Designing a minibinder against DNA-directed RNA polymerase subunit delta

The target is DNA-directed RNA polymerase subunit delta from Virgibacillus.

Target sequence: MSLADYSKEQLQDMSMIEIANLILIDEKKAMDFRDIFEKVAEIKGYSENQKIEYMAQFYTDLNVNGHFMTLGSNMWGLKRWYPVEQIDEDITVTPKKKRRKRRKRLLKISMKLKKI

Starting binder sequence: MSEAEIVEKLFEKLKEYAKNLPKKTAKRIISRFVKLILDQLEDPDEETQRIIRRFRRYIRELQ

Every structure and binding outcome here comes from prediction, and none has been measured.

Which direction does predicted affinity move when the starting binder is given A to T at position 18? Upward. In the binder's first helix, A18 has no lasting contact with the target, whereas T18 grazes target T60, and the binder settles into a different position. The larger, branched side chain may help seat the helix, though so light a touch hardly explains the gain. This variant becomes the template, the best design so far, on which new mutations are made and judged.

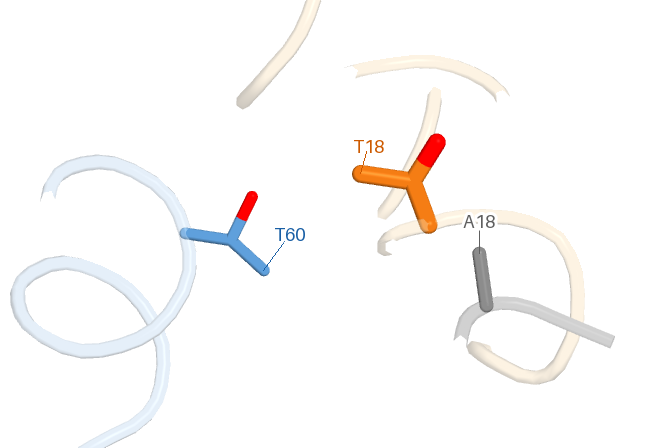
A to T at binder position 18 near target T60, with the old side chain gray, the new one orange and target residues blue. These views use one predicted model apiece and draw its polar contacts as dashes; the text goes by what most predictions agree on, which may be fewer bonds.

With E to M at position 3, does the variant retain, exceed or fall short of the template's predicted binding? It retains it. E3, early in the first helix, lies against target K112 and forms a salt bridge with it, while uncharged M3 only brushes target L113. Binder I6 gains contact with L113, and binder D39 loses a hydrogen bond to target N74. The salt bridge appears dispensable, and the template stays.

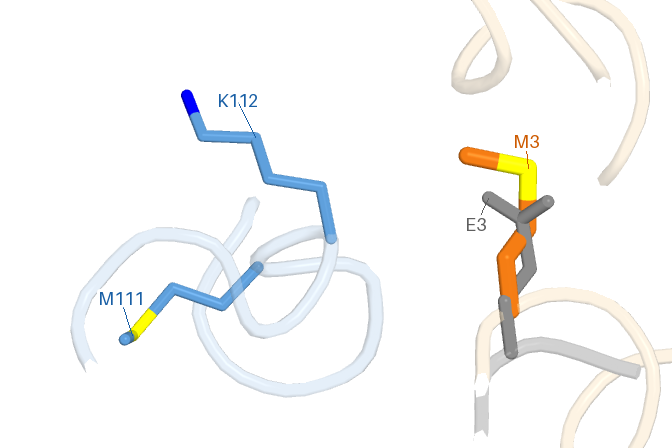
E to M at binder position 3, with target M111 and K112.

Is predicted binding enhanced by E to R at position 3? No, it is essentially unaltered. Reversing the charge removes the pairing with target K112, and R3 finds no stable partner. This strengthens the inference that the salt bridge contributes little. The template keeps E3.

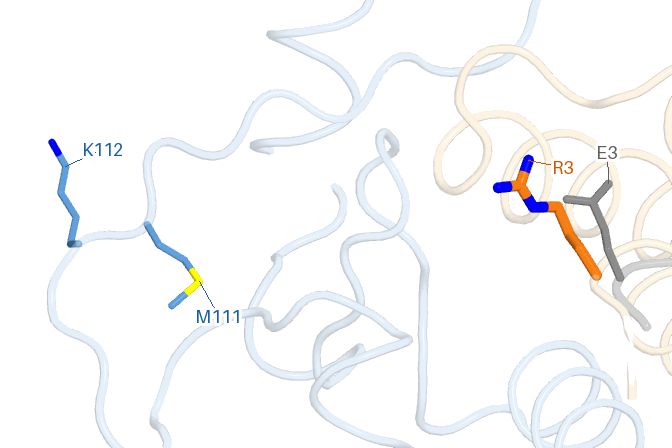
E to R at binder position 3, with target M111 and K112.

Where does computed affinity go with E to S at position 42? Nowhere; it stays put. E42, in the loop after the binder's second helix, only skims target K112. The shorter serine loses that touch and the binder shifts, but there was probably little to lose. The mutation is not kept.

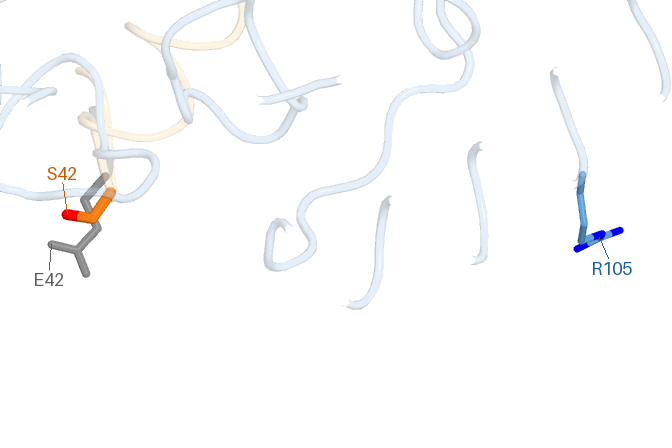
E to S at binder position 42, with target R105.

How does predicted binding compare with the template's after E to R at position 3, L to F at position 10 and E to H at position 42? It falls far short. Neither R3 nor H42 holds a contact with the target. In the first helix, L10 rests against target I52 and M55, but F10 keeps only M55. The binder moves, its I6 leaves target I52, and its Y17 loses a hydrogen bond to target Q57.

Since R3 alone is tolerated, as is serine at 42, a plausible suspect is the rigid phenylalanine ring, which may not fit where leucine does. No variant isolates it, however. All three mutations are dropped.

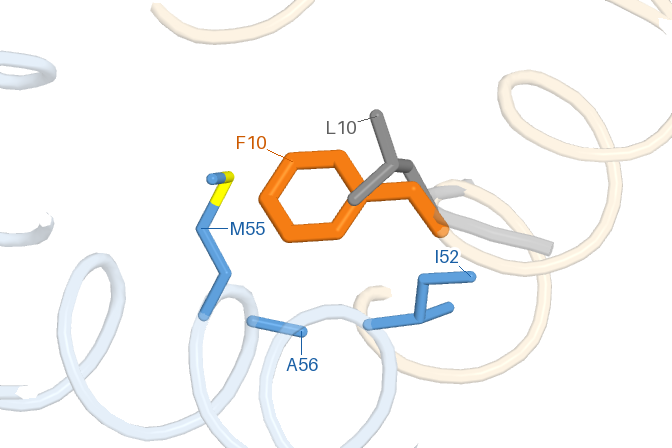
L to F at binder position 10, with target I52, M55 and A56 and the old binder laid onto the new pose.

Do E to Y at position 3, R to Y at position 32 and Q to N at position 40 together enhance predicted binding? No, it is greatly diminished. Y3 trades target K112 for L113. In the second helix, R32 lies along target Y59 and hydrogen bonds to target N63, while Y32 keeps Y59 and reaches target N74 but loses that bond. Q40 leans on target R34, whereas N40 meets target L107.

The binder shifts and its R28 takes up bonding to N63, but its L10 leaves target I52 and M55, and its L36 leaves target F33. Losing these hydrophobic contacts may be the real cost, though no single mutation can be blamed. The template stands.

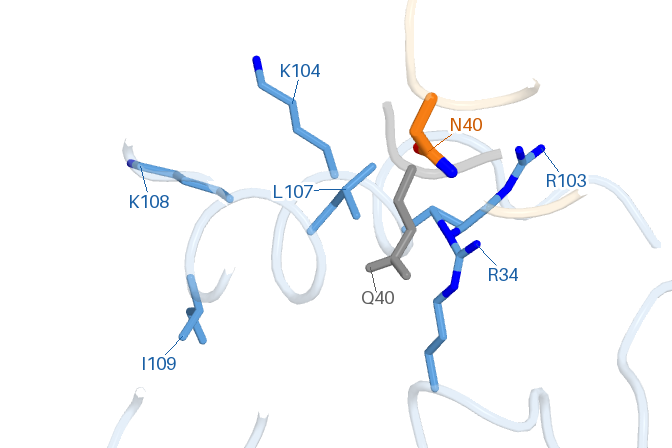
Q to N at binder position 40, with target R34, R103, K104, L107, K108 and I109.

Which way does E to G at position 42 move modelled affinity? It stays about level. Glycine gives up the faint touch on target K112 and makes no steady contact of its own. As with serine, the loop seems not to need this side chain, and the template is unchanged.

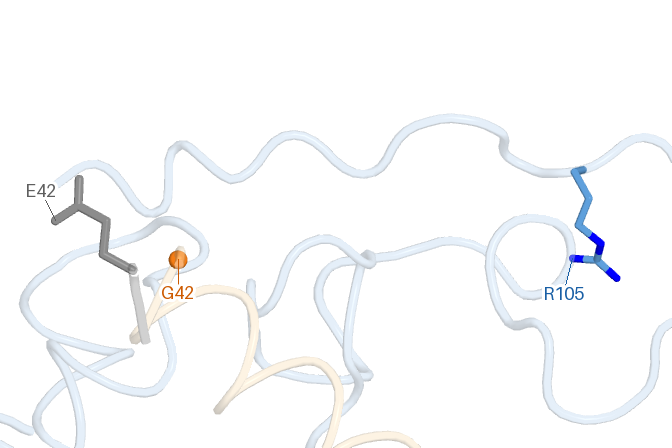
E to G at binder position 42, with target R105.

Does the variant with I to M at position 6 match, exceed or fall short of the template's predicted binding? It matches it. In the first helix, I6 sits against target I52 and I109, and M6 keeps only I52. Flexible methionine is still hydrophobic, and covering I52 may be all this position needs to do. I6 stays.

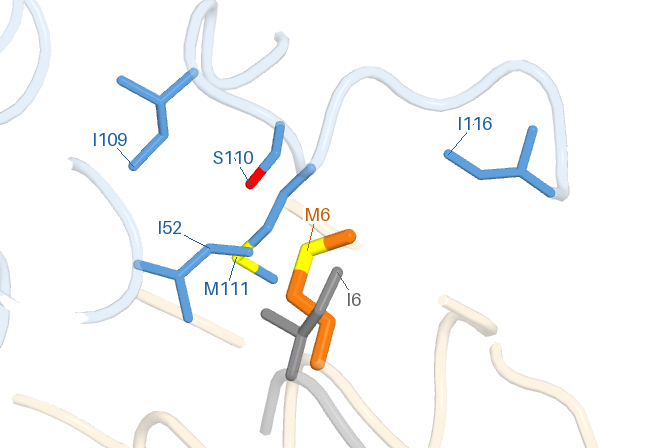
I to M at binder position 6, with target I52, I109, S110, M111 and I116.

Is computed binding enhanced by R to N at position 32? No, it is much the same. The short asparagine hardly reaches target Y59 and loses arginine's hydrogen bond to target N63. Binder R28 bonds to N63 instead, while binder D39 lets go of target N74. The neighbor may compensate, although the same handover occurs in the much poorer variant containing Y32, so it guarantees nothing. R32 stays.

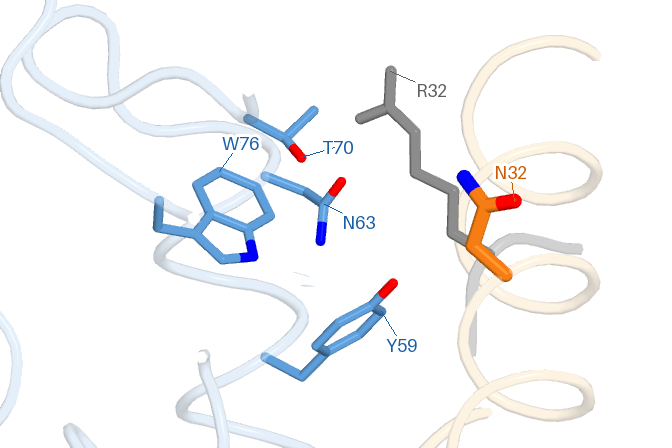
R to N at binder position 32, with target Y59, N63, T70 and W76.

In which direction does predicted affinity move with L to I at position 14? Upward. Both side chains rest on target A56 from the first helix. The binder repositions, its I6 gains target L113, and its D39 loses the bond to target N74. Those same contact changes bring no benefit with M3, so they do not explain the gain. Isoleucine branches closer to the backbone and may simply fit better over the small alanine. This variant, carrying T18 and I14, is the new template.

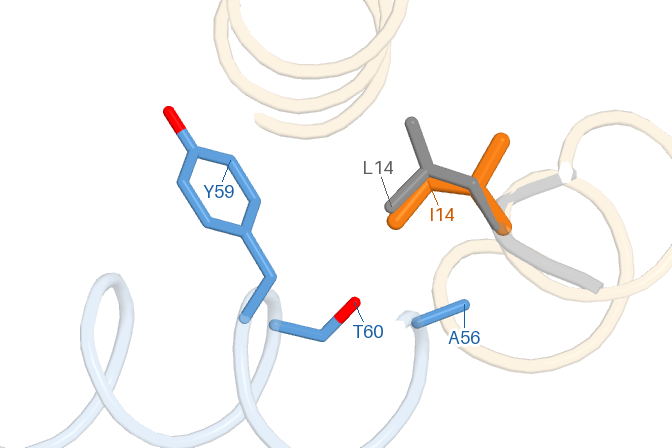
L to I at binder position 14, with target A56, Y59 and T60.

With K to H at position 9, is the template's predicted binding retained, exceeded or weakened? It is retained. K9, in the first helix, lies against target I52 and forms a salt bridge with target E53. H9 touches both and hydrogen bonds to E53, while binder I6 loses target L113. A hydrogen bond appears to serve about as well as the charge pair. The template keeps K9.

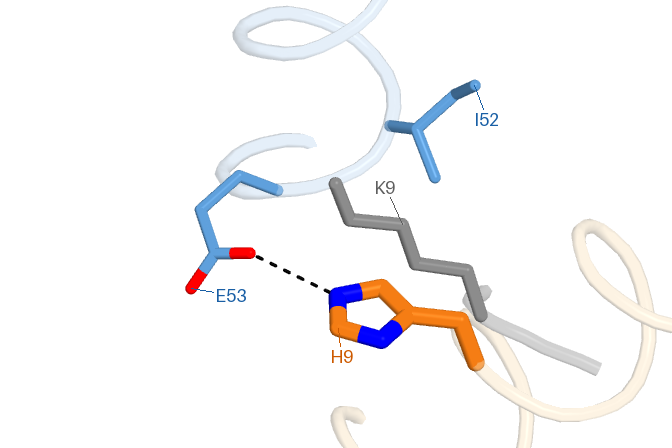
K to H at binder position 9, with target I52 and E53.

Is predicted binding enhanced by combining K to Y at position 13, D to Q at position 39 and E to K at position 42? No, it is essentially unaltered. In the first helix, K13's salt bridge to target E53 gives way to a tyrosine lying against target I52 and E53. D39, in the second helix, only grazes target R102, whereas Q39 hydrogen bonds to target N74. E42 rests on target K114 in this template, but K42 has no lasting partner.

Binder K9 loses I52 and its own salt bridge, and binder I6 loses target L113. In return, binder M1 reaches I52, and binder Y17 touches and hydrogen bonds to E53. Gains and losses may cancel, and none of the mutations is kept.

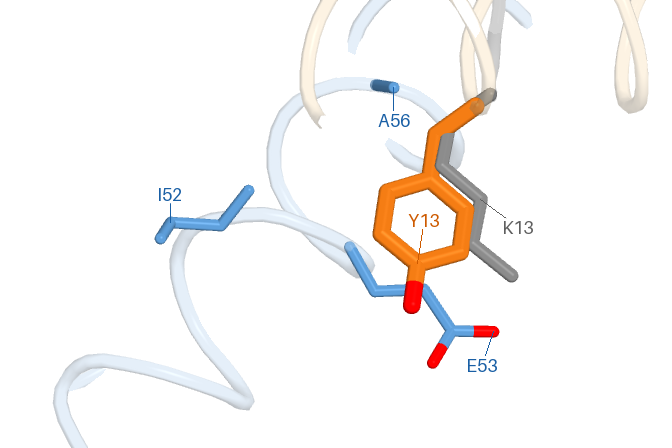
K to Y at binder position 13, with target I52, E53 and A56.

What happens to modelled affinity with Y to F at position 17? It holds steady. Both rings reach from the first helix to target A56, Q57 and T60, but phenylalanine lacks the hydroxyl and loses the hydrogen bond to Q57. Binder I6 also leaves target L113. The bond seems to add little, and the template is unchanged.

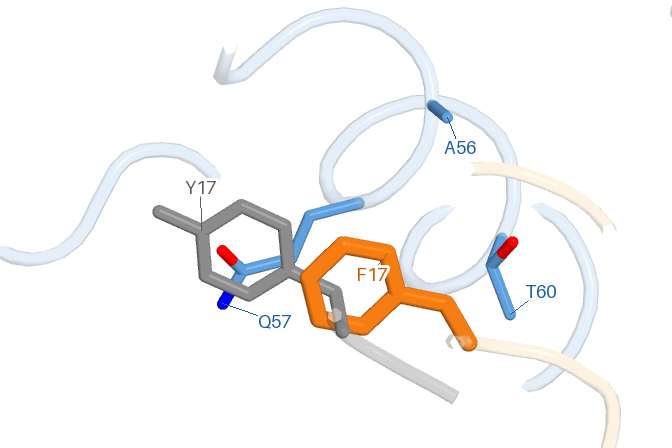
Y to F at binder position 17, with target A56, Q57 and T60.

Does E to Q at position 3 equal, exceed or fall short of the template in predicted binding? It equals it. Here E3 only skims target L113 and I116, and neutral Q3 settles more firmly against I116. This position again seems largely indifferent to charge, and E3 remains.

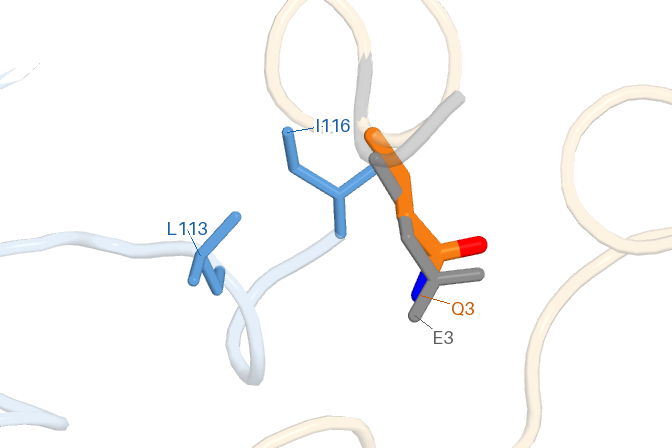
E to Q at binder position 3, with target L113 and I116.

Is computed binding enhanced by E to Q at position 42? No, it is about the same. Removing the charge costs the contact with target K114, and binder I6 loses target L113. Both partners lie near the end of the target's lysine-rich tail, which is probably too mobile to offer much grip. The template stays.

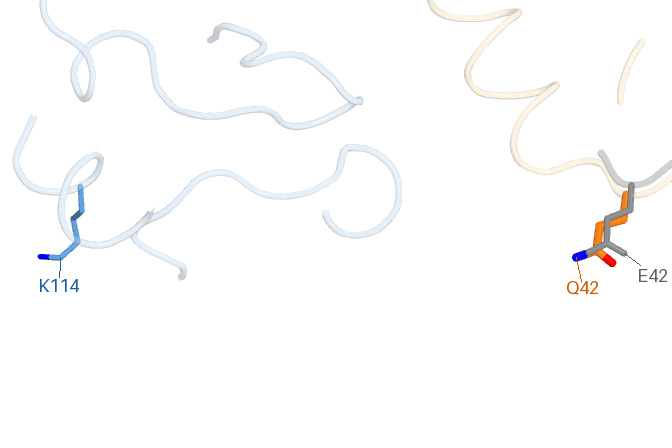
E to Q at binder position 42, with target K114.

Which direction does predicted affinity move with Y to E at position 17, Q to S at position 40 and L to I at position 62? Upward. E17 keeps the contacts with target A56, Q57 and T60 but loses the hydrogen bond to Q57. Q40 leans on target R34 and makes a backbone hydrogen bond with target K114, while the smaller S40 hydrogen bonds to R34 instead. Position 62, in the third helix, stays clear of the target with either side chain.

Binder K13 now also lies against target E53, binder I29 gains contact with target T60, and binder D39 regains its bond to target N74. The binder may sit more snugly on the folded part of the target, but the credit cannot be divided among the mutations. All three enter the template.

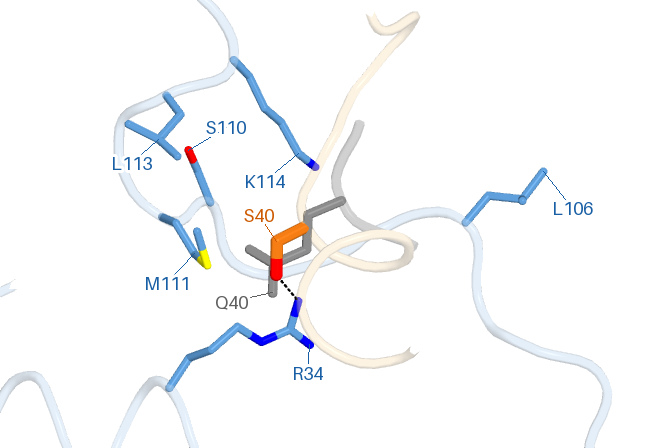
Q to S at binder position 40, with target R34, L106, S110, M111, L113 and K114.

With L to F at position 21, does the variant retain, exceed or fall short of the template's predicted binding? It retains it. L21, in the loop after the first helix, rests on target V64, and the larger F21 reaches target T60 as well. The loop seems to have room for a ring, but the extra contact brings no evident benefit. L21 stays.

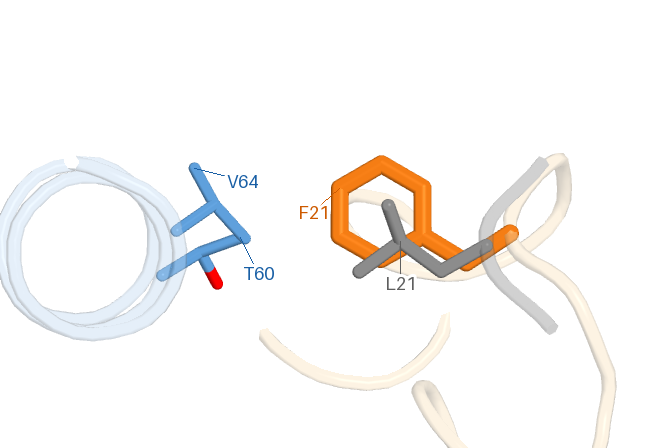
L to F at binder position 21, with target T60 and V64.

The best design overall therefore carries I14, E17, T18, S40 and I62. It is predicted to bind far better than the starting binder, with a confidently modelled interface.

Final binder sequence: MSEAEIVEKLFEKIKEETKNLPKKTAKRIISRFVKLILDSLEDPDEETQRIIRRFRRYIREIQ

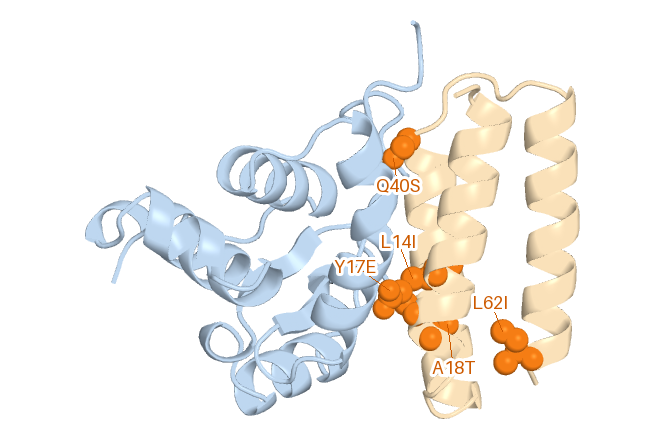
The whole final complex, with the target pale blue, the binder pale orange and side chains that differ from the start as orange spheres.

The predictions favor a binder that covers the target's helical surface from I52 to V64 with well-fitted hydrophobic side chains. Binder I6 and L10 cover target I52, with L10 also on M55, and binder L21 meets target V64. Binder I29, F33 and L36 gather around target Y59, with L36 also reaching the target's own F33. The gains traceable to single mutations come from modest, beta-branched side chains: isoleucine at 14 over target A56 and threonine at 18 near target T60.

Around this core, polar partners suit the models, though several can be exchanged. Binder K9 and K13 pair with target E53, binder R32 bonds to target N63, and binder D39 to target N74. Position 17 spans target A56, Q57 and T60 without needing a ring or a hydrogen bond, and serine at 40 bonds to target R34, although E17 and S40 are favored only as a set with I62.

The predictions give little reason to pursue the target's tail through positions 3 and 42. Above all, they favor avoiding changes that pull the first helix away from target I52. Both large losses involve this, and both come from combinations that include a new aromatic ring at position 10 or 32.